Scientist: The target is an RNA methyltransferase from Bacteroidota, and the site is a patch of loops and neighbouring strand residues. The binder is a nanobody of 113 residues.

The target sequence is: MRKLRTSELNRLTVEEYKNATQLPIAVVMDNVRSLNNVGSVFRTSDALKVEKIILCGITATPPNKEIHKTALGAEESVDWSYSENTEEAVRALQNEGWTVCCLEQVENSTSLLDFAPENGQKIAIVLGNEVKGVQQKVIDISDACIEIPQYGTKHSFNVSVSAGIVLWELFRKML

The starting nanobody is: EVQLVESGGGVVQPGGSLRLSCVASRIDISDDVMAWYRQTPGNQRDWLATIFSDGNTYYADSVKGRFTVSRDNAKNTVYLQMNSLRPEDTALYYCRDRDDDYWGQGTLVTVSS

The two are predicted to dock like this:
């Protein structure tokens, strides 16, 4: 087995990415505090052709040097917008036909293992604050909550790690 | 105790300008996301503008192009420059520290001929 060179990877340019068809996946960041988490979500979203990211409340936005350190330019390819109010962003997505799913541990959550998107379904995932999680008022208006099963000593993943797990699973299920 | 104190409100004619100030005490806001809201009686507070510590700004459509948010971290202060004021801009104006969720008490702006 030989390790490939960067030149052998056939990656899209930013312009090619913007002109390509993305997957019907969106990410909503509900008051995410860490700039490293924001940048990591951009990088994962670029890799999986996520349609758009909505940055809400205190979530910092590009341009920002700290976001760039983990996004590595993905913030220039992935569509994004700012909304001061996460609840309004969720309602706007629902009005556009998106199924909005919070990534949270709540009563009657759906295990990620059992989540089965319909063909062509538009799924938006809400990621929460590193300490407080997704706001309860956002959970209350969302269509569902998805939970990543955990069996260890800790009860939560890092936000960007959770995003990677969920986005990969959705990508895989939509293949 | 932590306080945000708005000032600069008053009575102004349509088309006029006002500059609001929000001075923070007992909290350093230089790394915080700060925002301005307004409220009319019987309604929820409406978001107007947000300023990030890196200088990025965002505005509600209703005020874009007329209002400018800025900050002076050396004075621990956030400003709202309001131009081309309209009667519908009459409201109580609040600043908010979004990171720690502190609100000021508000300053009244009345736009009347």
């Amino acid at each position: 087995m030989r390790k490939l060179r960067t030149s052998e990877l056939n990656r899209l340019t930013v312009e090619e990415y913007k002109n390509a068809t993305q997957l019907p996946i969106a990410v909503v960041m509900d008051n995410v505090r860490s700039l490293n988490n924001v940048g990591s979500v951009f990088r994962t979203s670029d890799a999986l052709k996520v349609e758009k990211i909505i940055l809400c409340g205190i979530t910092a936005t590009p341009p920002n040097k700290e976001i760039h350190k983990t996004a590595l330019g993905a913030e220039e390819s992935v569509d994004w917008s700012y909304s001061e109010n996460t609840e309004e962003a969720v309602r706007a997505l629902q009005n556009e036909g998106w199924t909005v799913c919070c990534l949270e541990q709540v009563e009657n959550s759906t295990s990620l293992l059992d989540f089965a998107p319909e063909n062509g379904q538009k799924i938006a995932i809400v990621l929460g604050n590193e300490v407080k999680g997704v706001q309860q008022k956002v959970i209350d208006i969302s269509d569902a909550c998805i939970e990543i099963p955990q069996y260890g000593t800790k009860h939560s993943f890092n936000v960007s790690v959770s995003a990677g797990i969920v986005l990969w699973e959705l990508f895989r299920k939509m293949l | 105790e932590v306080q945000l104190v708005e000032s600069g409100g008053g009575v102004v004619q349509p088309g006029g300008s006002l500059r609001l100030s929000c001075v923070a005490s007992r909290i350093d806001i230089s790394d915080d996301v700060m925002a301005w809201y307004r409220q009319t009686p019987g309604n929820q507070r409406d978001w107007l503008a947000t300023i990030f510590s890196d200088g990025n700004t965002y505005y509600a459509d209703s005020v874009k192009g007329r209002f400018t948010v800025s900050r002076d971290n050396a004075k621990n202060t956030v400003y709202l420059q309001m131009n081309s004021l309209r009667p519908e801009d009459t409201a109580l104006y609040y600043c908010r520290d979004r990171d720690d969720d502190y609100w000021g008490q508000g300053t009244l702006v009345t736009v009347s001929s």

How do the two meet?

Colleague: Every structure and outcome here reflects a computed prediction, with nothing measured at the bench. Numbering runs sequentially along each chain, without an antibody scheme. The binder's CDR2 lies along the target loop from Ile58 to Asn64 and reaches target Tyr82. Val33 in CDR1 meets target Ile58, while framework Tyr37 and Trp47 join CDR3's Arg98 around target Glu84. Each mutant is made from the best binder so far, the template, and compared with it.

Scientist: Take p.Phe52Tyr with p.Asp99Thr. In CDR2, Phe52 rests against target Ile58, Thr59, Ala60 and Tyr82; in CDR3, Asp99 grazes target Arg33 and Ile58. Is this mutant predicted to bind more strongly than the template?

Colleague: No, it is predicted to be much weaker. It has no reliable placement on the target, so its contacts are unknown. The added hydroxyl may suit that largely nonpolar spot poorly, but either replacement could be responsible.

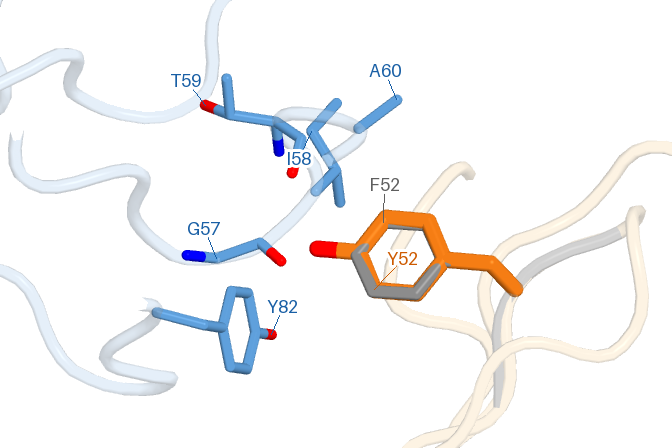
The p.Phe52Tyr replacement, overlaid on the template's pose near target Ile58, Ala60 and Tyr82, with the old side chain gray, the new one orange and target residues blue. These views use one predicted model apiece and draw its polar contacts as dashes; only those that persist from model to model count as bonds in the text.

Scientist: Asp54 in CDR2 hydrogen-bonds to target Asn64. Can you help me understand how p.Asp54Gly affects recognition?

Colleague: Predicted recognition suffers badly, and no convincing complex emerges. Glycine removes the hydrogen-bonding side chain and may also loosen the loop.

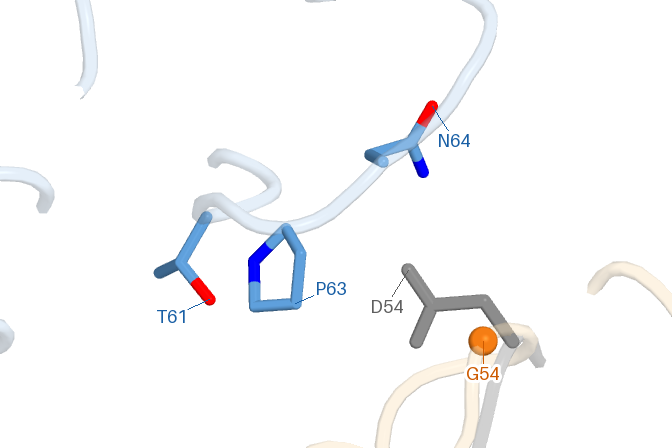
The p.Asp54Gly replacement beside target Thr61, Pro63 and Asn64.

Scientist: Binder Val33 touches target Ile58, and binder Arg98 holds target Glu84 through a salt bridge and a hydrogen bond to its backbone. Is the binder improved by p.Val33Phe with p.Arg98Tyr?

Colleague: It appears not; modelled binding worsens sharply, leaving the pose uncertain. The new rings may be hard to accommodate, though their effects can't be separated.

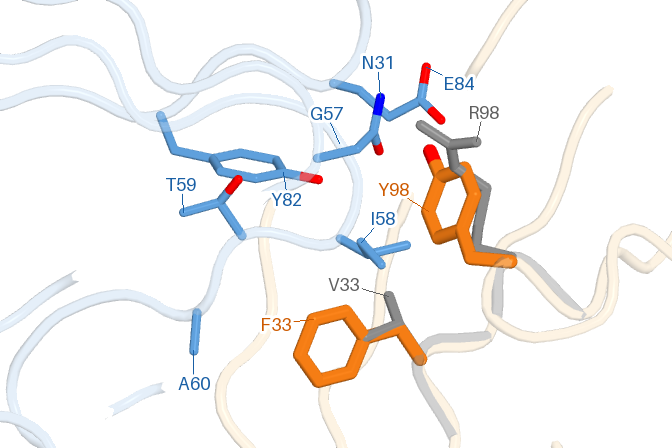
The p.Val33Phe and p.Arg98Tyr replacements, overlaid on the template's pose near target Gly57, Ile58 and Glu84.

Scientist: Asn56 in CDR2 hydrogen-bonds to the backbone of target Thr61 and Pro63, while binder Asp99 brushes target Arg33 and Ile58. Tell me whether p.Asn56Met with p.Asp99Glu gains or loses affinity.

Colleague: It loses a great deal of predicted affinity and finds no clear orientation. Methionine cannot reproduce the amide's hydrogen bonds, a plausible cause, although the longer glutamate may contribute.

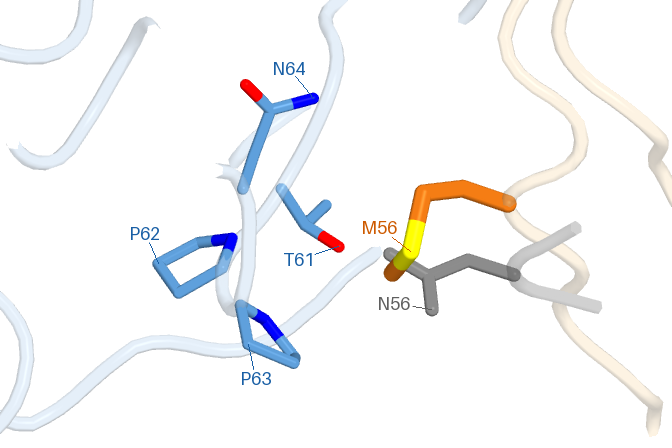
The p.Asn56Met replacement beside target Thr61, Pro62, Pro63 and Asn64.

Scientist: Binder Phe52 covers target Ile58 to Ala60 and Tyr82. Tyr58, also in CDR2, hydrogen-bonds to target Thr61 and leans on it and Tyr82. What's the outcome of p.Phe52Gly with p.Tyr58Phe?

Colleague: A large reduction in computed binding, without a trustworthy arrangement of the chains. One replacement removes a broad packing surface and the other a hydroxyl; either loss could matter.

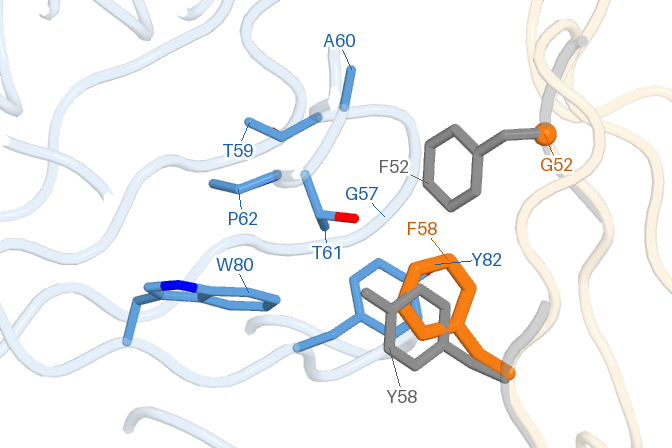
The p.Phe52Gly and p.Tyr58Phe replacements, overlaid on the template's pose near target Ala60, Thr61 and Tyr82.

Scientist: Does p.Arg98Ile, at the binder arginine paired with target Glu84, leave binding intact?

Colleague: No, it is predicted to impair binding severely, and the binder's position is unresolved. The salt bridge is no longer possible, and isoleucine, which branches close to the backbone, may be poorly shaped to offer anything in return.

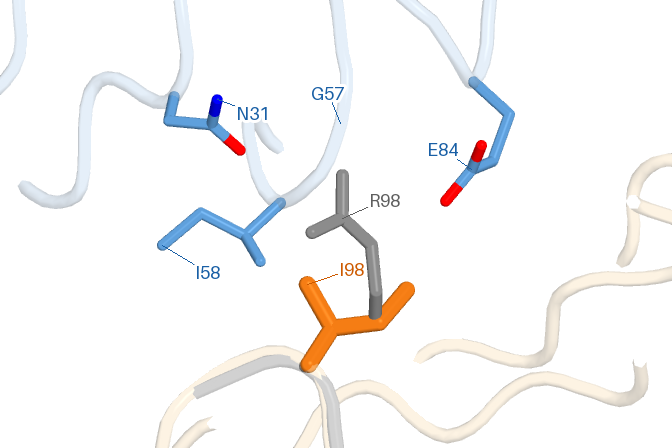
The p.Arg98Ile replacement, overlaid on the template's pose near target Gly57, Ile58 and Glu84.

Scientist: Consider p.Val33Met with p.Tyr58His. The binder's valine contacts target Ile58, and its tyrosine contacts target Thr61 and Tyr82. Is this mutant expected to be stronger than the template?

Colleague: No, it is expected to be far weaker, with no dependable interface to inspect. Methionine adds length and histidine shrinks the ring, but this pair alone can't show which matters. The starting design remains the template.

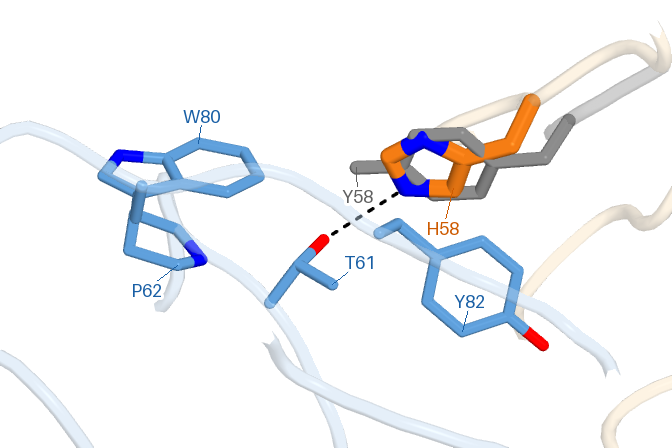
The p.Tyr58His replacement beside target Thr61, Trp80 and Tyr82.

Scientist: I wonder how p.Arg98Met affects recognition, again replacing the binder arginine that bonds to target Glu84.

Colleague: Predicted recognition improves, and this mutant becomes the template. Met98 nestles against target Gly57. Elsewhere, binder Trp47 gains contact with target Tyr82, binder Thr50 hydrogen-bonds to that same tyrosine, and binder Tyr58 reaches target Trp80. So the arginine's salt bridge is dispensable. A flexible, unbranched, nonpolar chain probably lets the interface settle in a way isoleucine doesn't.

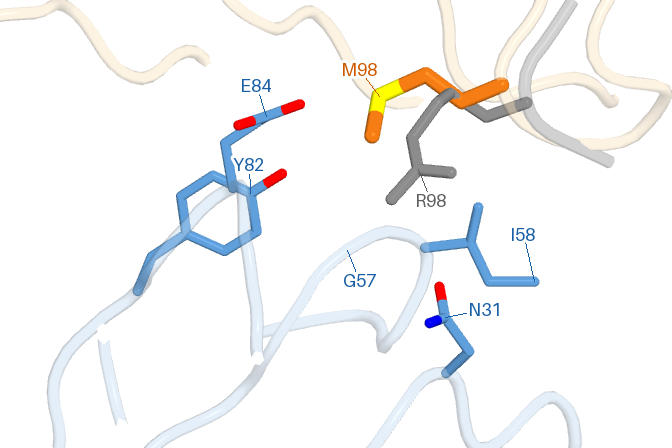
The p.Arg98Met replacement beside target Gly57, Tyr82 and Glu84.

Scientist: Binder Asn56 bonds to the target backbone at Thr61 and Pro63. Is the binder improved by p.Asn56Tyr?

Colleague: It appears not; predicted binding worsens greatly, and no credible docking results. A bulky ring probably can't sit where the compact amide meets the backbone.

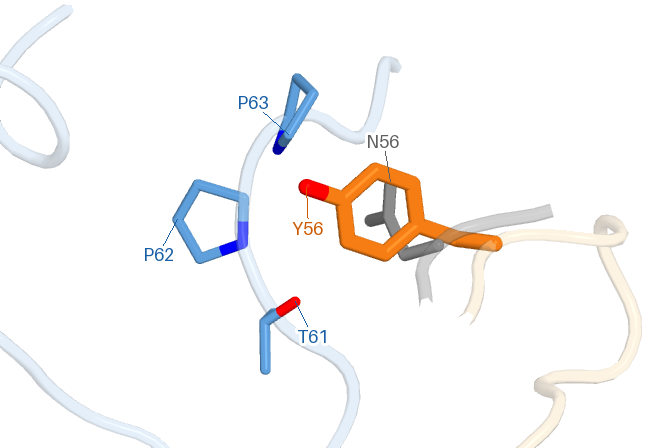
The p.Asn56Tyr replacement beside target Thr61, Pro62 and Pro63.

Scientist: Binder Tyr58 now lies against target Thr61, Trp80 and Tyr82, hydrogen-bonding to the threonine. Tell me whether p.Tyr58His alone gains or loses affinity.

Colleague: It gains predicted affinity and is carried forward. His58 keeps the same partners and the hydrogen bond, while a backbone hydrogen bond between binder Asp99 and target Arg33 disappears. These contacts don't explain the gain. The earlier loss with histidine may reflect the accompanying p.Val33Met or the different template.

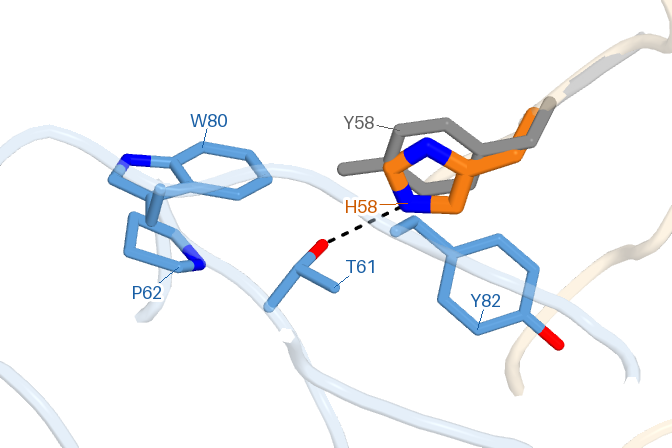
The p.Tyr58His replacement beside target Thr61, Pro62, Trp80 and Tyr82.

Scientist: In this template's CDR3, Asp99 forms a salt bridge with target Arg33, and Asp100 has no lasting partner on the target. What's the outcome of p.Asp99Thr with p.Asp100Asn?

Colleague: An improvement in modelled binding, so both join the template. Thr99 only skims target Ile58, and Asn100 still lacks a steady contact. Shedding negative charge may help near target Glu84, but the contacts offer no clear explanation, and neither replacement can be credited alone.

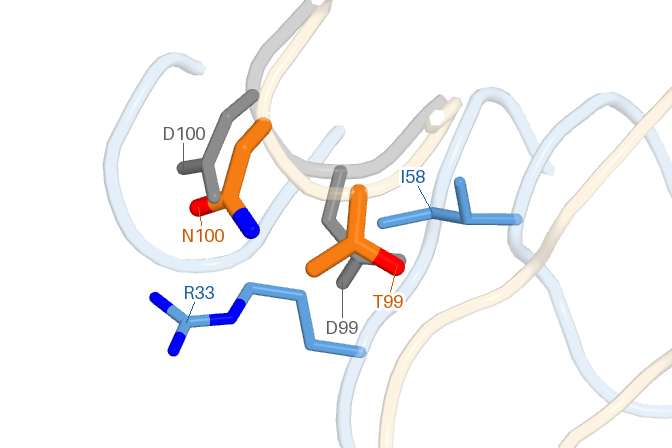
The p.Asp99Thr and p.Asp100Asn replacements with target Arg33 and Ile58.

Scientist: Binder Phe52 still spans target Ile58, Thr59, Ala60 and Tyr82. Does p.Phe52Val leave binding intact?

Colleague: No, it impairs predicted binding. Val52 makes only glancing contact with target Thr59, although binder Asn56 gains a hydrogen bond to the backbone of target Pro62. Valine is nonpolar but seems too short to cover the patch.

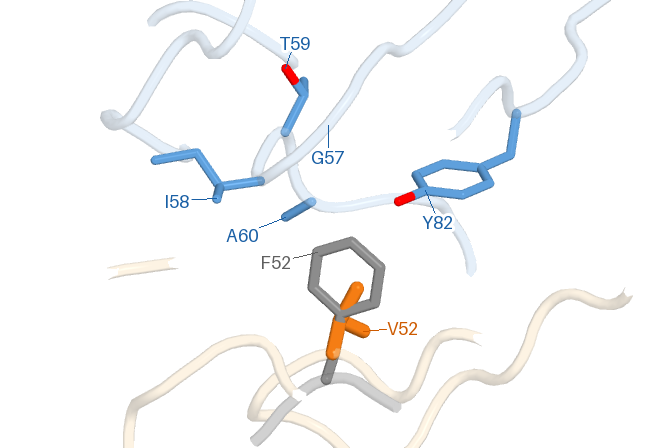
The p.Phe52Val replacement beside target Ile58, Thr59, Ala60 and Tyr82.

Scientist: Binder Asn56 holds the backbone of target Thr61 and Pro63, and binder Thr99 skims target Ile58. Is p.Asn56Pro with p.Thr99Lys predicted to give a stronger binder?

Colleague: No, a much weaker one is predicted, with no settled binding mode. Proline lacks the side-chain amide and may distort CDR2. Lysine might also be unwelcome near target Arg33.

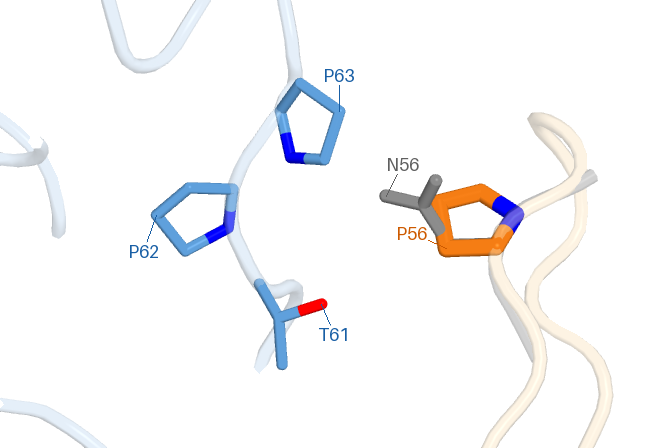
The p.Asn56Pro replacement, overlaid on the template's pose near target Thr61, Pro62 and Pro63.

Scientist: Binder Phe52 and His58 together cover target Ile58 to Thr61, Trp80 and Tyr82. Could you explain the effect of p.Phe52Glu with p.His58Leu on recognition?

Colleague: Computed recognition suffers heavily, and the complex is too uncertain to read. Glutamate would bring charge into a packed patch, and leucine's side chain can't hydrogen-bond to target Thr61. Both may contribute.

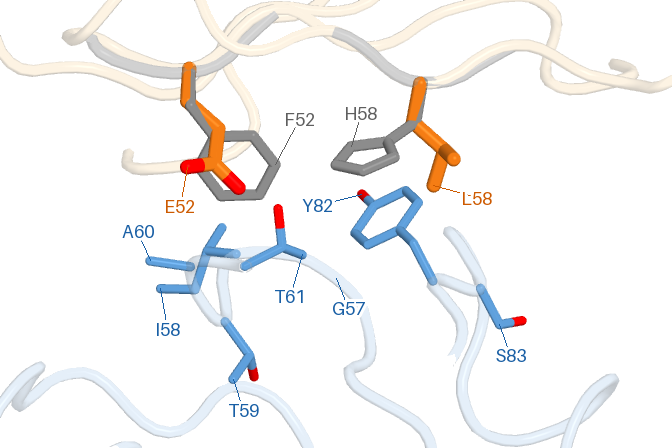
The p.Phe52Glu and p.His58Leu replacements, overlaid on the template's pose near target Ile58, Thr61 and Tyr82.

Scientist: Val33 in CDR1 sits against target Ile58. Is the binder improved by p.Val33Tyr?

Colleague: It appears not; predicted binding is far worse. Tyr33 still touches target Ile58, but binder Phe52 loses target Ile58 and Thr59 and picks up Thr61, while binder Thr50 loses its hydrogen bond to target Tyr82. The larger residue seems to displace its neighbours, which would also fit the mutants carrying phenylalanine or methionine here.

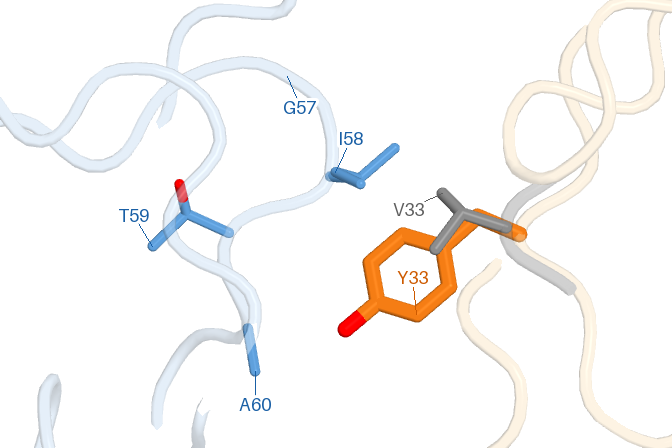
The p.Val33Tyr replacement beside target Gly57, Ile58, Thr59 and Ala60.

Scientist: Binder Asn56 bonds to the target loop's backbone, and binder His58 meets target Thr61, Trp80 and Tyr82. Tell me whether p.Asn56Ser with p.His58Tyr gains or loses affinity.

Colleague: It loses much of its predicted affinity. Ser56 makes no persistent target contact, probably because it is too short. Tyr58 keeps target Tyr82 and Thr61, hydrogen bond included, but misses Trp80. The pair also undoes an earlier gain, so serine can't take all the blame.

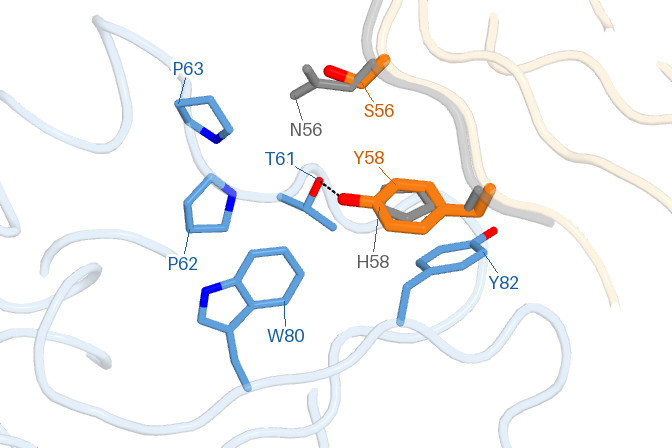
The p.Asn56Ser and p.His58Tyr replacements beside target Thr61, Pro63, Trp80 and Tyr82.

Scientist: Does p.Phe52Lys, at the binder ring lying over target Ile58 to Ala60 and Tyr82, leave binding intact?

Colleague: No, it greatly impairs modelled binding, and the nanobody can't be placed reliably. Lysine has reach but no flat face, and burying its charge is probably costly.

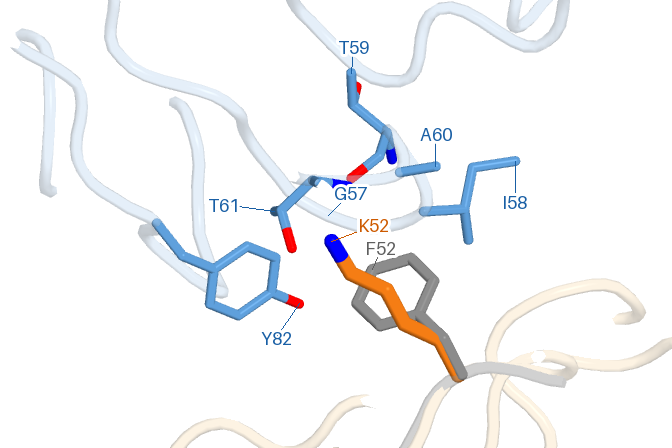
The p.Phe52Lys replacement, overlaid on the template's pose near target Ile58, Ala60 and Tyr82.

Scientist: Binder Phe52 covers that same patch, and Arg96 in CDR3 forms a salt bridge with target Glu84. What's the outcome of p.Phe52Glu with p.Arg96Trp?

Colleague: A steep reduction in predicted binding, with no well-defined complex. The pair probably sacrifices both ring packing and charge pairing, in unknown shares.

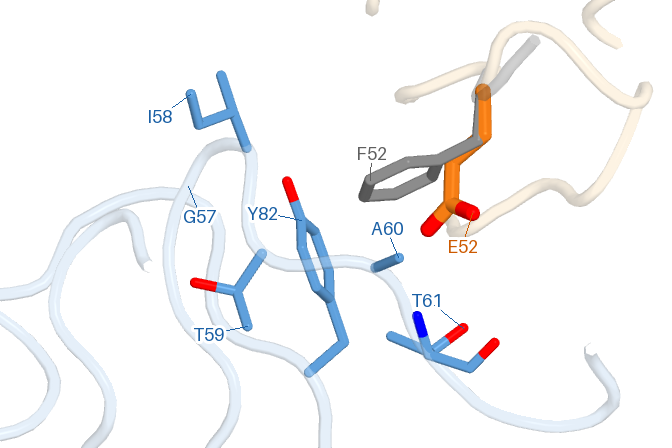
The p.Phe52Glu replacement, overlaid on the template's pose near target Ile58, Thr59, Ala60 and Tyr82.

Scientist: Which design comes out best overall?

Colleague: The template carrying p.Tyr58His, p.Arg98Met, p.Asp99Thr and p.Asp100Asn. It is predicted to bind far better than the starting nanobody, and its interface is modelled with confidence.

Its sequence is: EVQLVESGGGVVQPGGSLRLSCVASRIDISDDVMAWYRQTPGNQRDWLATIFSDGNTHYADSVKGRFTVSRDNAKNTVYLQMNSLRPEDTALYYCRDMTNDYWGQGTLVTVSS

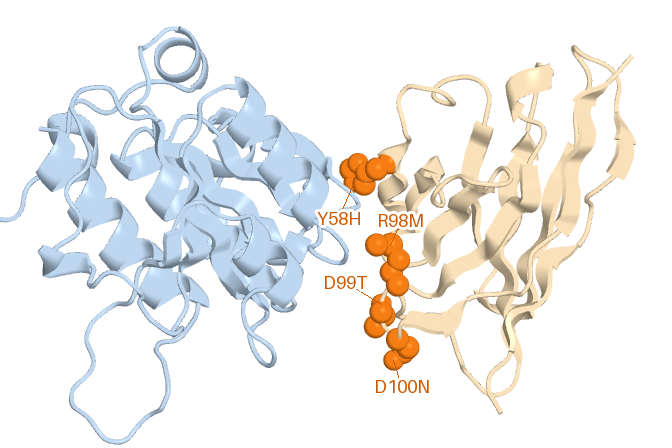
The whole final complex, with the target pale blue, the binder pale orange and the side chains that differ from the start as orange spheres.

Scientist: So what does this target want from a binder?

Colleague: The predictions favor a closely fitted CDR2. That means a nonpolar ring, Phe52, over target Ile58 to Ala60 and Tyr82; Asp54 bonding to target Asn64; and the compact amide of Asn56 against the backbone of target Thr61 and Pro63. At binder position 58, histidine is preferred to tyrosine beside target Thr61, Trp80 and Tyr82.

Around that core, they favor a small binder Val33 against target Ile58 and a flexible binder Met98 against target Gly57, with neutral Thr99 and Asn100 in CDR3 supported only as a pair. Binder Tyr37, Trp47, Thr50 and Arg96 complete the modelled grip on target Tyr82 and Glu84, though none is replaced on its own.

On the binder, the predictions argue against bulk at 33, small or charged residues at 52, glycine at 54, giving up the amide at 56, and isoleucine at 98.